Client: This site mixes exposed methionines and aromatic rings with bare glycine backbone and clusters of acidic side chains. How does a binder cover the greasy parts while accommodating the charges?

The target, an actinomycete DUF1877 domain-containing protein: MLMGMIWVGYRRDDLTARQILEDPEQLDELLDSDDDENSVDIDKAWHALHWLLNDNGHPTDDSLSETIFGGESIGEDLGYGPGRLLPADRVRAVARALGQIELNSLRTRMDARAMESAEIYPMIWDEDDVFDSYLAPAYDRLRRFYTAAAAANQAVIQTIC

The starting 92-residue minibinder: SEEREARIRMKVPEALIEALKEALEERGLAPRPAEMSEEEIKEVSRDVLVDFVGGRIVDDEEFIEFARRNFEMLLKYLVRNLRRYVREARKQ

In silico complex, binder last:
């Protein structure tokens, strides 16, 4: 539900994002904040979405591989690796790539047994209706977030903690 | 190896979160997390991590050593997780 390794993205202009890269304590402030208007929280869906977009062996676009894990490392490990900065030009490429994805294509790639064998966190993928009730809404939030960031020519800071 | 380290990096935070959930239940805090103070959040988080590095949660030596080496980072992780949980409960 709420505890665990959750993915939160923060959209910022390139200058602001680079200031955080150079002073990672500012990232701590973002992580400790609440109700950031320029953020998206996809909860624990990040591992499954990454797998569906890429790691069942067959990414069709380099930008898809950067959607969850992209860009330059920021500071120290947060729990599941450091935060990462994806610059604005790469954010635009990600948004474009996500815009080419039909939700049904992700649904047809769902394979609960394969995902359990690959240890896709948090190992809930055999539950009934998990794609429609959990993954699809998280994907929609993620896609809309990247669309908004791209339209504003912004970078994205990616965190899992 | 890189693969083994990546697995440990994924698994230790998972095990710590499960231990944290269990600690909340044992302390009677799970029904009313909104009432937890900042001091209590830090105390529970630290107690769980101390138990983990003491080998009382898991007995995997590599997991324990990873947690010991990364104690402060994992403490921040647990505190943030519990703080977030409490914050969400207060919104209900």
């Amino acid at each position: 539900m709420l505890m665990g390794m959750i993915w939160v993205g923060y959209r910022r202009d390139d200058l602001t994002a680079r200031q955080i890269l150079e002073d990672p304590e500012q990232l701590d402030e973002l992580l400790d904040s609440d109700d950031d208007e320029n953020s998206v929280d996809i909860d624990k869906a990040w591992h499954a979405l990454h797998w569906l977009l890429n790691d069942n062996g067959h990414p069709t676009d380099d930008s898809l591989s950067e959607t969850i894990f992209g860009g330059e490392s920021i500071g120290e490990d947060l729990g599941y690796g450091p935060g990462r900065l994806l610059p604005a030009d790469r954010v635009r490429a990600v948004a474009r790539a996500l815009g080419q994805i039909e939700l049904n294509s992700l649904r047809t790639r769902m394979d609960a047994r394969a995902m359990e064998s690959a240890e896709i966190y948090p190992m809930i993928w055999d539950e009934d209706d998990v794609f429609d009730s959990y993954l699809a809404p998280a994907y929609d939030r993620l896609r809309r977030f990247y669309t908004a960031a791209a339209a504003a020519n912004q970078a994205v800071i990616q965190t899992i903690c | 190896s890189e693969e083994r380290e990546a697995r440990i990096r994924m698994k230790v935070p998972e095990a710590l979160i499960e231990a944290l959930k269990e600690a909340l239940e044992e302390r009677g805090l799970a029904p009313r997390p909104a009432e937890m103070s900042e001091e209590e959040i830090k105390e529970v988080s630290r107690d769980v991590l101390v138990d983990f590095v003491g080998g009382r949660i898991v007995d995997d030596e590599e997991f324990i050593e990873f947690a010991r080496r990364n104690f402060e980072m994992l403490l921040k992780y647990l505190v943030r997780n519990l703080r977030r949980y409490v914050r969400e409960a207060r919104k209900q």

Consultant: The binder meets the site with its first and third helices. All structures and binding effects here are model predictions, not experimental findings. Each variant is compared with the incumbent, the best design so far.

Client: In the third helix, Lys76 grazes the target's Asp28, and Arg83 forms a salt bridge with its Asp32. Is Lys76→Gln/Arg83→Tyr a poorer binder?

Consultant: Yes, a far poorer one by prediction. No reliable bound arrangement emerges. Removing two positive charges beside an acidic patch may be responsible, but their effects cannot be separated.

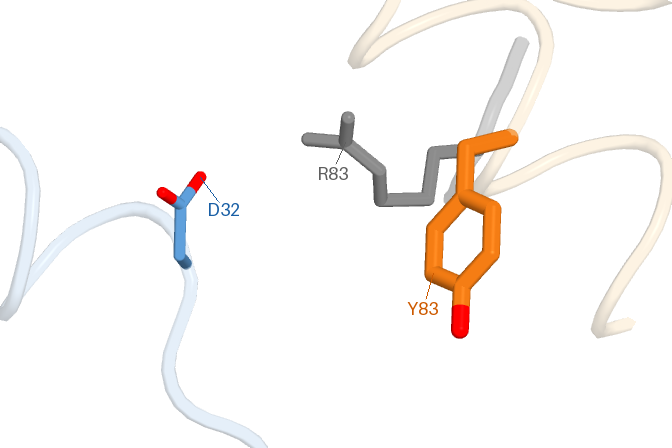
Arg83→Tyr near the target's Asp32, with the old side chain gray, the new one orange and target residues blue. These views use one predicted model apiece and draw its polar contacts as dashes; some don't hold up in repeat predictions, and the text doesn't count them.

Client: Asn81 hydrogen-bonds to the target's Gly4 backbone, and Tyr85 rests on its Leu2 and Met3. Does Asn81→Asp/Tyr85→Leu enhance affinity?

Consultant: No, predicted affinity falls sharply. Asp81 keeps the hydrogen bond, while Leu85 lies against the target's Met1 and Met3. Adding negative charge near an acidic target could hurt, as could losing the ring.

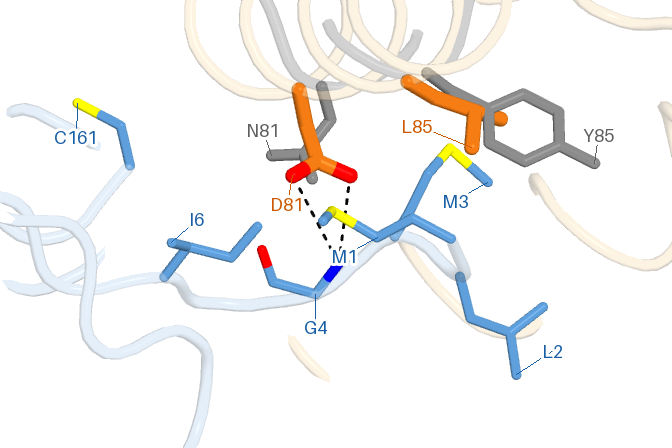
Asn81→Asp/Tyr85→Leu beside the target's Met1, Leu2, Met3 and Gly4.

Client: Tyr77 sits against the target's Met5, Gly79 and Cys161. Is binding diminished with Tyr77→Phe?

Consultant: No, predicted binding is greatly enhanced, and this becomes the incumbent. Phe77 touches the same residues. This largely nonpolar spot probably suits a ring without a hydroxyl, which is costly to strip of water.

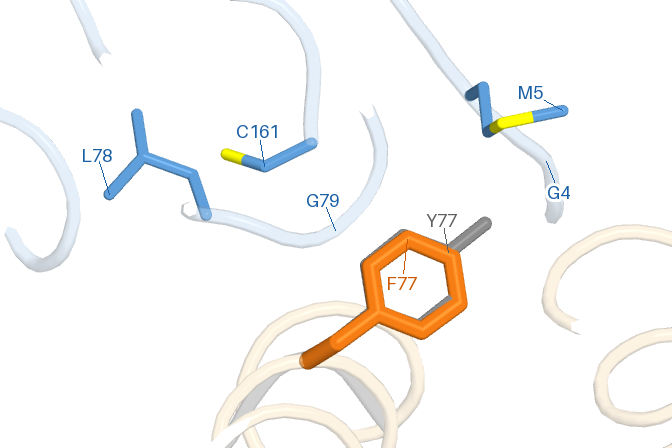
Tyr77→Phe among the target's Met5, Gly79 and Cys161.

Client: Arg80 pairs with the target's Asp28 and Asp32 and touches Leu31; Arg87 engages its Asp34 and Asp32 backbone. Is Arg80→Lys/Arg87→Ser a poorer binder?

Consultant: Yes, the model rates it much poorer. Lys80 holds only Asp32, Ser87 has no lasting contact, and the binder's Arg83 loses its salt bridge. Weakening several links to the acidic patch together may be the cause.

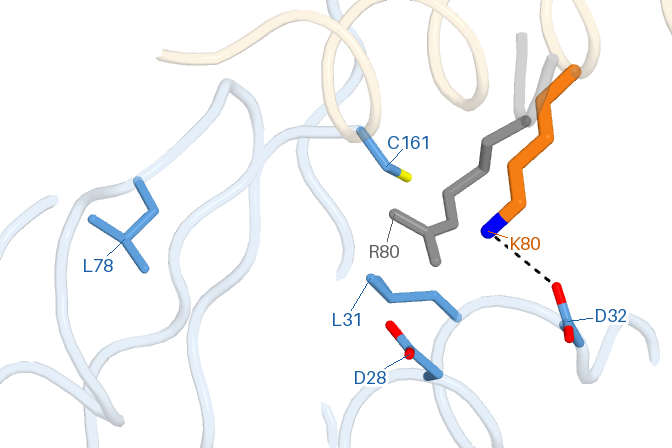
Arg80→Lys near the target's Asp28, Leu31 and Asp32.

Client: Does Arg87→Asn alone, replacing that partner of the target's Asp34, enhance affinity?

Consultant: No, computed affinity is comparable. Asn87 makes no steady contact, so the arginine seems dispensable, perhaps because exposed salt bridges compete with water.

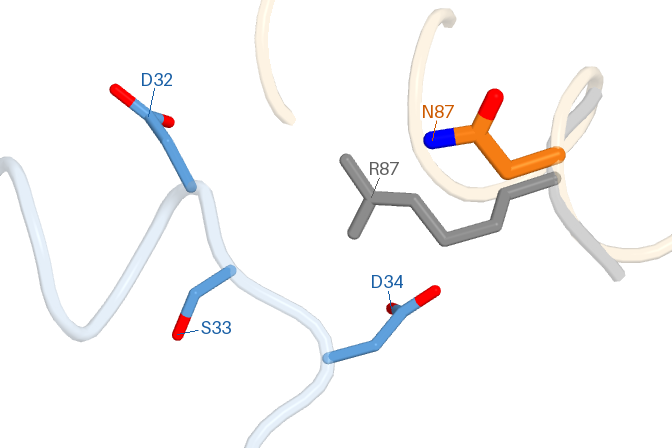
Arg87→Asn beside the target's Asp32, Ser33 and Asp34.

Client: Phe77 covers the target's Met5, Gly79 and Cys161, while Arg84 touches its Ile6 and hydrogen-bonds to the Gly4 and Cys161 backbone. Is binding diminished with Phe77→Trp/Arg84→Leu?

Consultant: Yes, severely in the prediction. Trp77 keeps the same neighbors, but Leu84 only brushes the target's Met1 and Cys161, and the binder's Arg87 leaves Asp34. The larger ring may fit badly, though it is not tested alone.

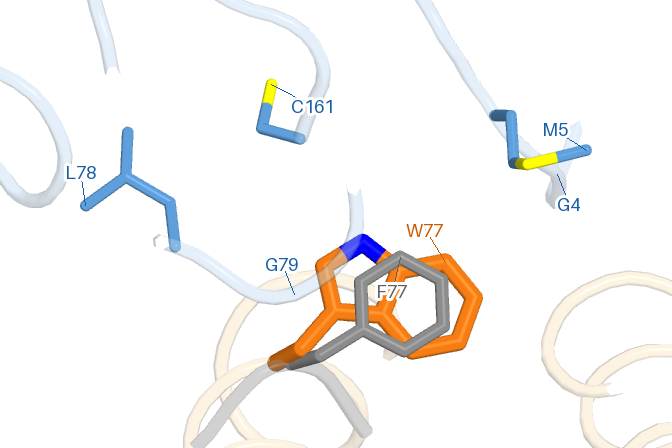
Phe77→Trp among the target's Met5, Gly79 and Cys161.

Client: In the first helix, Ala6 has no steady contact and Pro13 skims the target's Met5 and Gly79. Is Ala6→Gln/Pro13→Leu a poorer binder?

Consultant: No, it is predicted to bind better and becomes the incumbent, retaining Phe77. Gln6 reaches the target's Tyr80, and Leu13 nestles against Met5, Gly79 and Tyr80. Fuller coverage probably helps, and replacing proline may steady the helix, but the credit belongs to the pair.

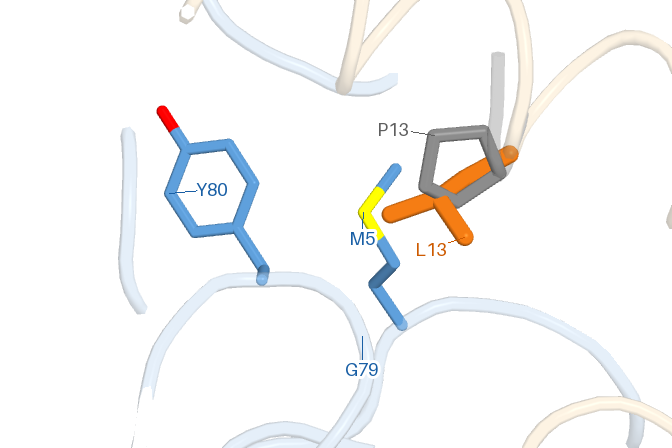
Pro13→Leu against the target's Met5, Gly79 and Tyr80.

Client: Arg7 forms a salt bridge with the target's Glu119. Does Arg7→Lys enhance affinity?

Consultant: No, expected affinity is comparable. Lys7 keeps the bridge, so either positive group apparently serves.

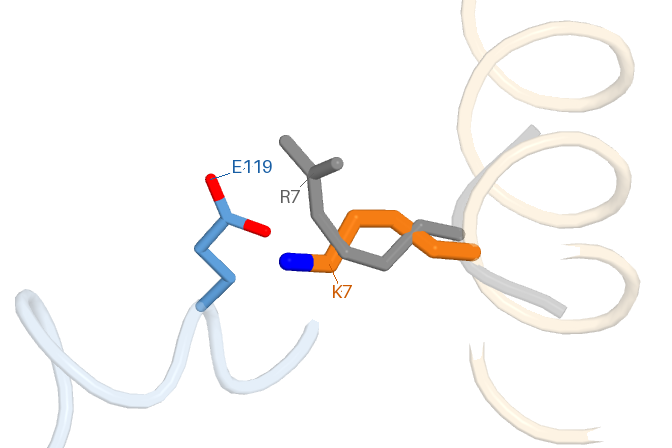
Arg7→Lys beside the target's Glu119.

Client: Val12 has no regular partner, and Asn81 bonds to the target's Gly4 backbone. Is binding diminished with Val12→Thr/Asn81→Gln?

Consultant: No, modelled binding is about the same. Thr12 stays uninvolved, while Gln81 preserves the hydrogen bond and leans on Gly4, suggesting room for a longer amide.

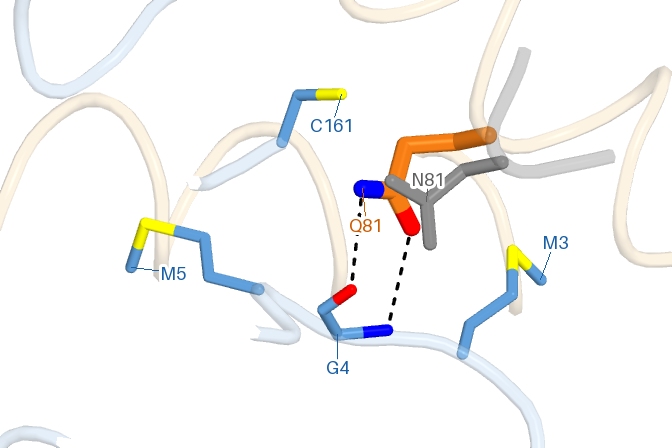
Asn81→Gln near the target's Met3, Gly4 and Met5.

Client: Glu14 lies against the target's Tyr121. Is Glu14→Gln a poorer binder?

Consultant: No, it is predicted to be equivalent. Gln14 keeps that contact, which evidently needs no charge.

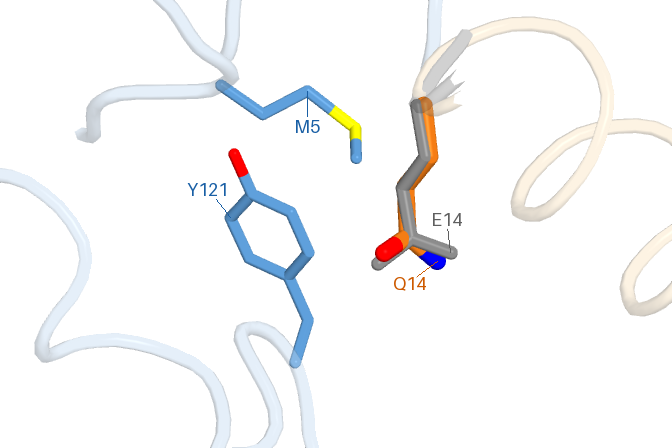
Glu14→Gln near the target's Met5 and Tyr121.

Client: Does Arg80→Ile enhance affinity? The arginine spans the target's Asp28, Leu31 and Asp32.

Consultant: No, computed affinity is comparable. Ile80 touches the target's Cys161 instead, and the binder's Lys76 picks up Asp28. These contacts may offset the lost bridges.

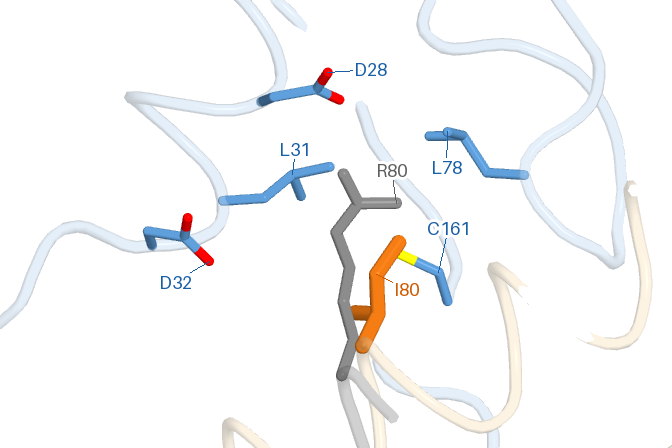
Arg80→Ile near the target's Asp28, Leu31, Asp32 and Cys161.

Client: Met73 lies along the target's Asp77, Leu78 and Gly79, and Phe77 against its Met5 and Cys161. Is binding diminished with Met73→Arg/Phe77→Leu?

Consultant: Yes, predicted binding drops steeply. Arg73 pairs with the target's Glu76 and touches Leu78, but Leu77 merely grazes Gly79. Lost nonpolar packing plausibly outweighs the new salt bridge, though either substitution could contribute.

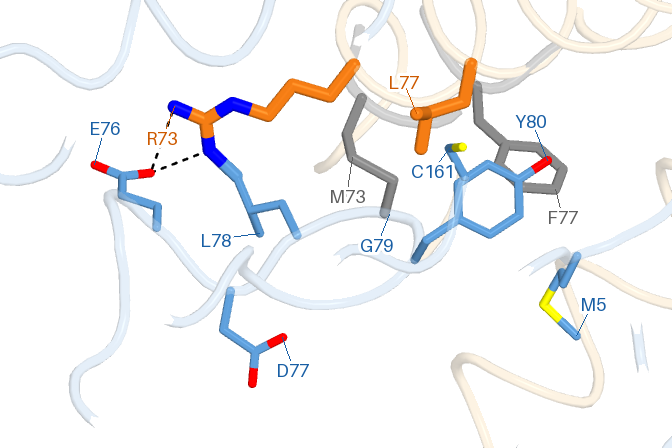
Met73→Arg/Phe77→Leu near the target's Met5, Glu76, Leu78, Gly79 and Cys161.

Client: Is Asn81→Gln by itself, at the hydrogen bond to the target's Gly4, a poorer binder?

Consultant: No, the model finds it equivalent. Gln81 again keeps the bond, and its added packing on Gly4 brings no evident gain.

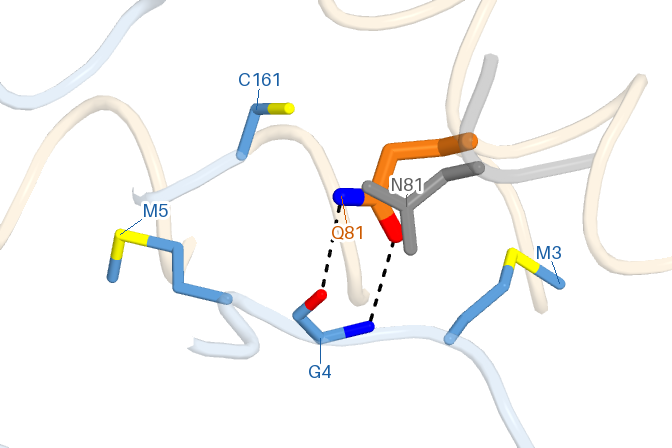
Asn81→Gln beside the target's Gly4 and Met5.

Client: Lys21 rests on the target's Met3, and Asn81 bonds to its Gly4. Does Lys21→Glu/Asn81→Gln enhance affinity?

Consultant: No, predicted affinity is comparable. Gln81 behaves as before, and Glu21 stays on Met3, adding a backbone hydrogen bond. Small losses elsewhere, including the binder's Gln6 contact with the target's Tyr80, may cancel any benefit.

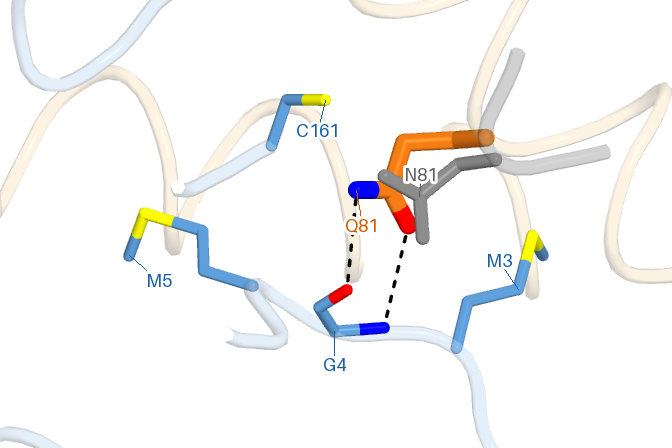
Asn81→Gln near the target's Met3 and Gly4.

Client: Arg84 touches the target's Ile6 and bonds to its Gly4 and Cys161 backbone. Is binding diminished with Arg84→Thr?

Consultant: No, it is essentially undiminished in the model, although Thr84 holds no steady contact. The contacts don't explain that tolerance. It casts more suspicion on Trp77 in the earlier pair, though leucine and threonine need not behave alike.

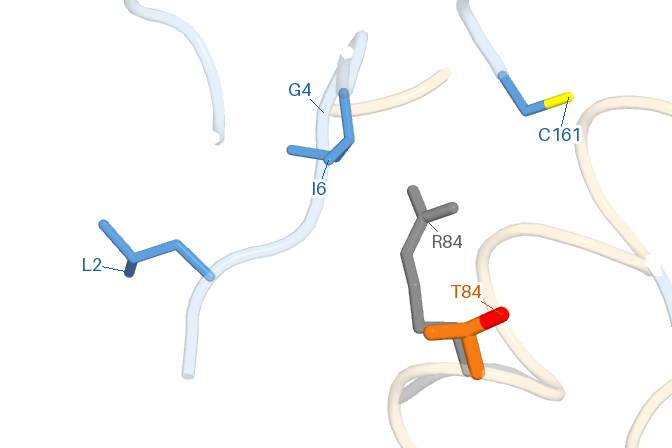
Arg84→Thr near the target's Gly4, Ile6 and Cys161.

Client: Arg87 now engages the target's Asp34 and the backbone of Asp32 and Ser33. Is Arg87→Leu a poorer binder?

Consultant: No, it is expected to be equivalent. Leu87 gives up those contacts, again suggesting that this position adds little by itself.

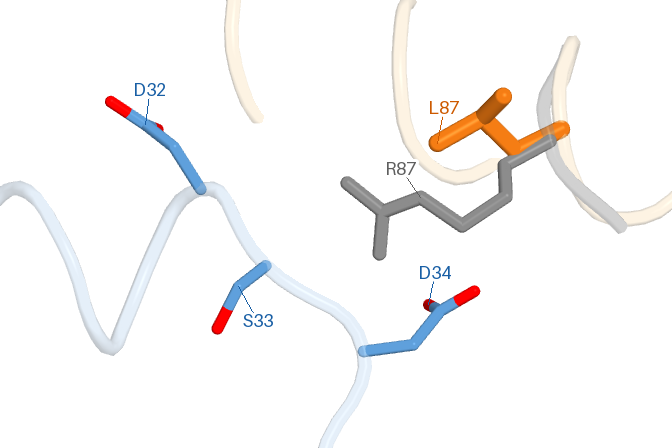
Arg87→Leu beside the target's Asp32, Ser33 and Asp34.

Client: Glu14 touches the target's Tyr121, and Ile17 its Met3 and Gly4. Does Glu14→Ser/Ile17→Thr enhance affinity?

Consultant: No, modelled affinity is comparable. Ser14 just brushes the target's Met5 and Tyr121, and Thr17 keeps only Gly4. The surrounding packing apparently suffices with smaller side chains here.

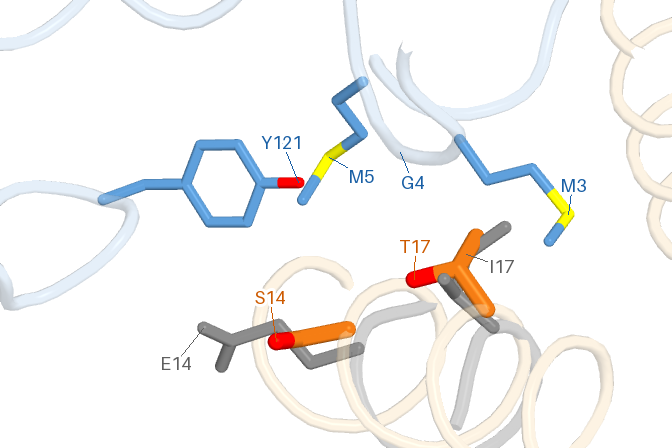
Glu14→Ser/Ile17→Thr near the target's Met3, Gly4, Met5 and Tyr121.

Client: Which design is best overall?

Consultant: The one carrying Ala6→Gln/Pro13→Leu/Tyr77→Phe. It is predicted to bind far better than the start, with a confidently modelled interface.

Its sequence: SEEREQRIRMKVLEALIEALKEALEERGLAPRPAEMSEEEIKEVSRDVLVDFVGGRIVDDEEFIEFARRNFEMLLKFLVRNLRRYVREARKQ

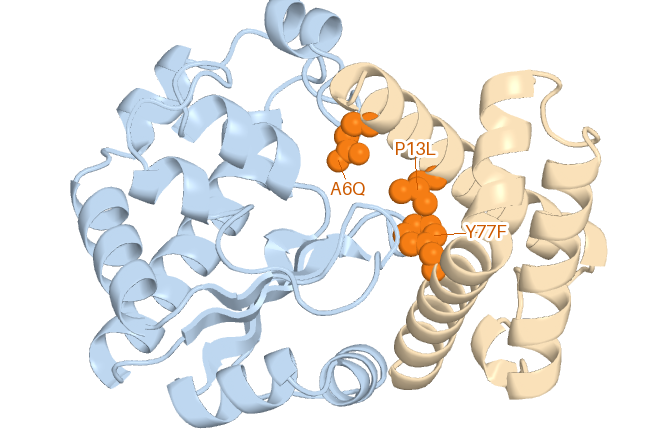
The final complex, with the target pale blue, the binder pale orange and the substituted side chains as orange spheres.

Client: So what does this target want from a binder?

Consultant: The predictions favor close nonpolar packing around the target's Met5, Gly79, Tyr80 and Cys161. The clearest preference is phenylalanine over tyrosine at binder position 77. Leu13 with Gln6 extends that coverage, and Met10 and Met73 flank it. Nearby, either neutral amide at binder position 81 can bond to the target's Gly4, and Tyr85 covers its Leu2 and Met3.

Around this center, the predictions favor positive side chains facing the target's acids, with some slack. The binder's Arg80, Arg84 and Arg87 can each be replaced singly, and position 7 accepts lysine or arginine. They disfavor weakening several links to the Asp28, Asp32 and Asp34 patch at once. Tryptophan or leucine at binder position 77, arginine at 73, and aspartate at 81 with leucine at 85 also look best avoided, although that evidence comes only from paired substitutions.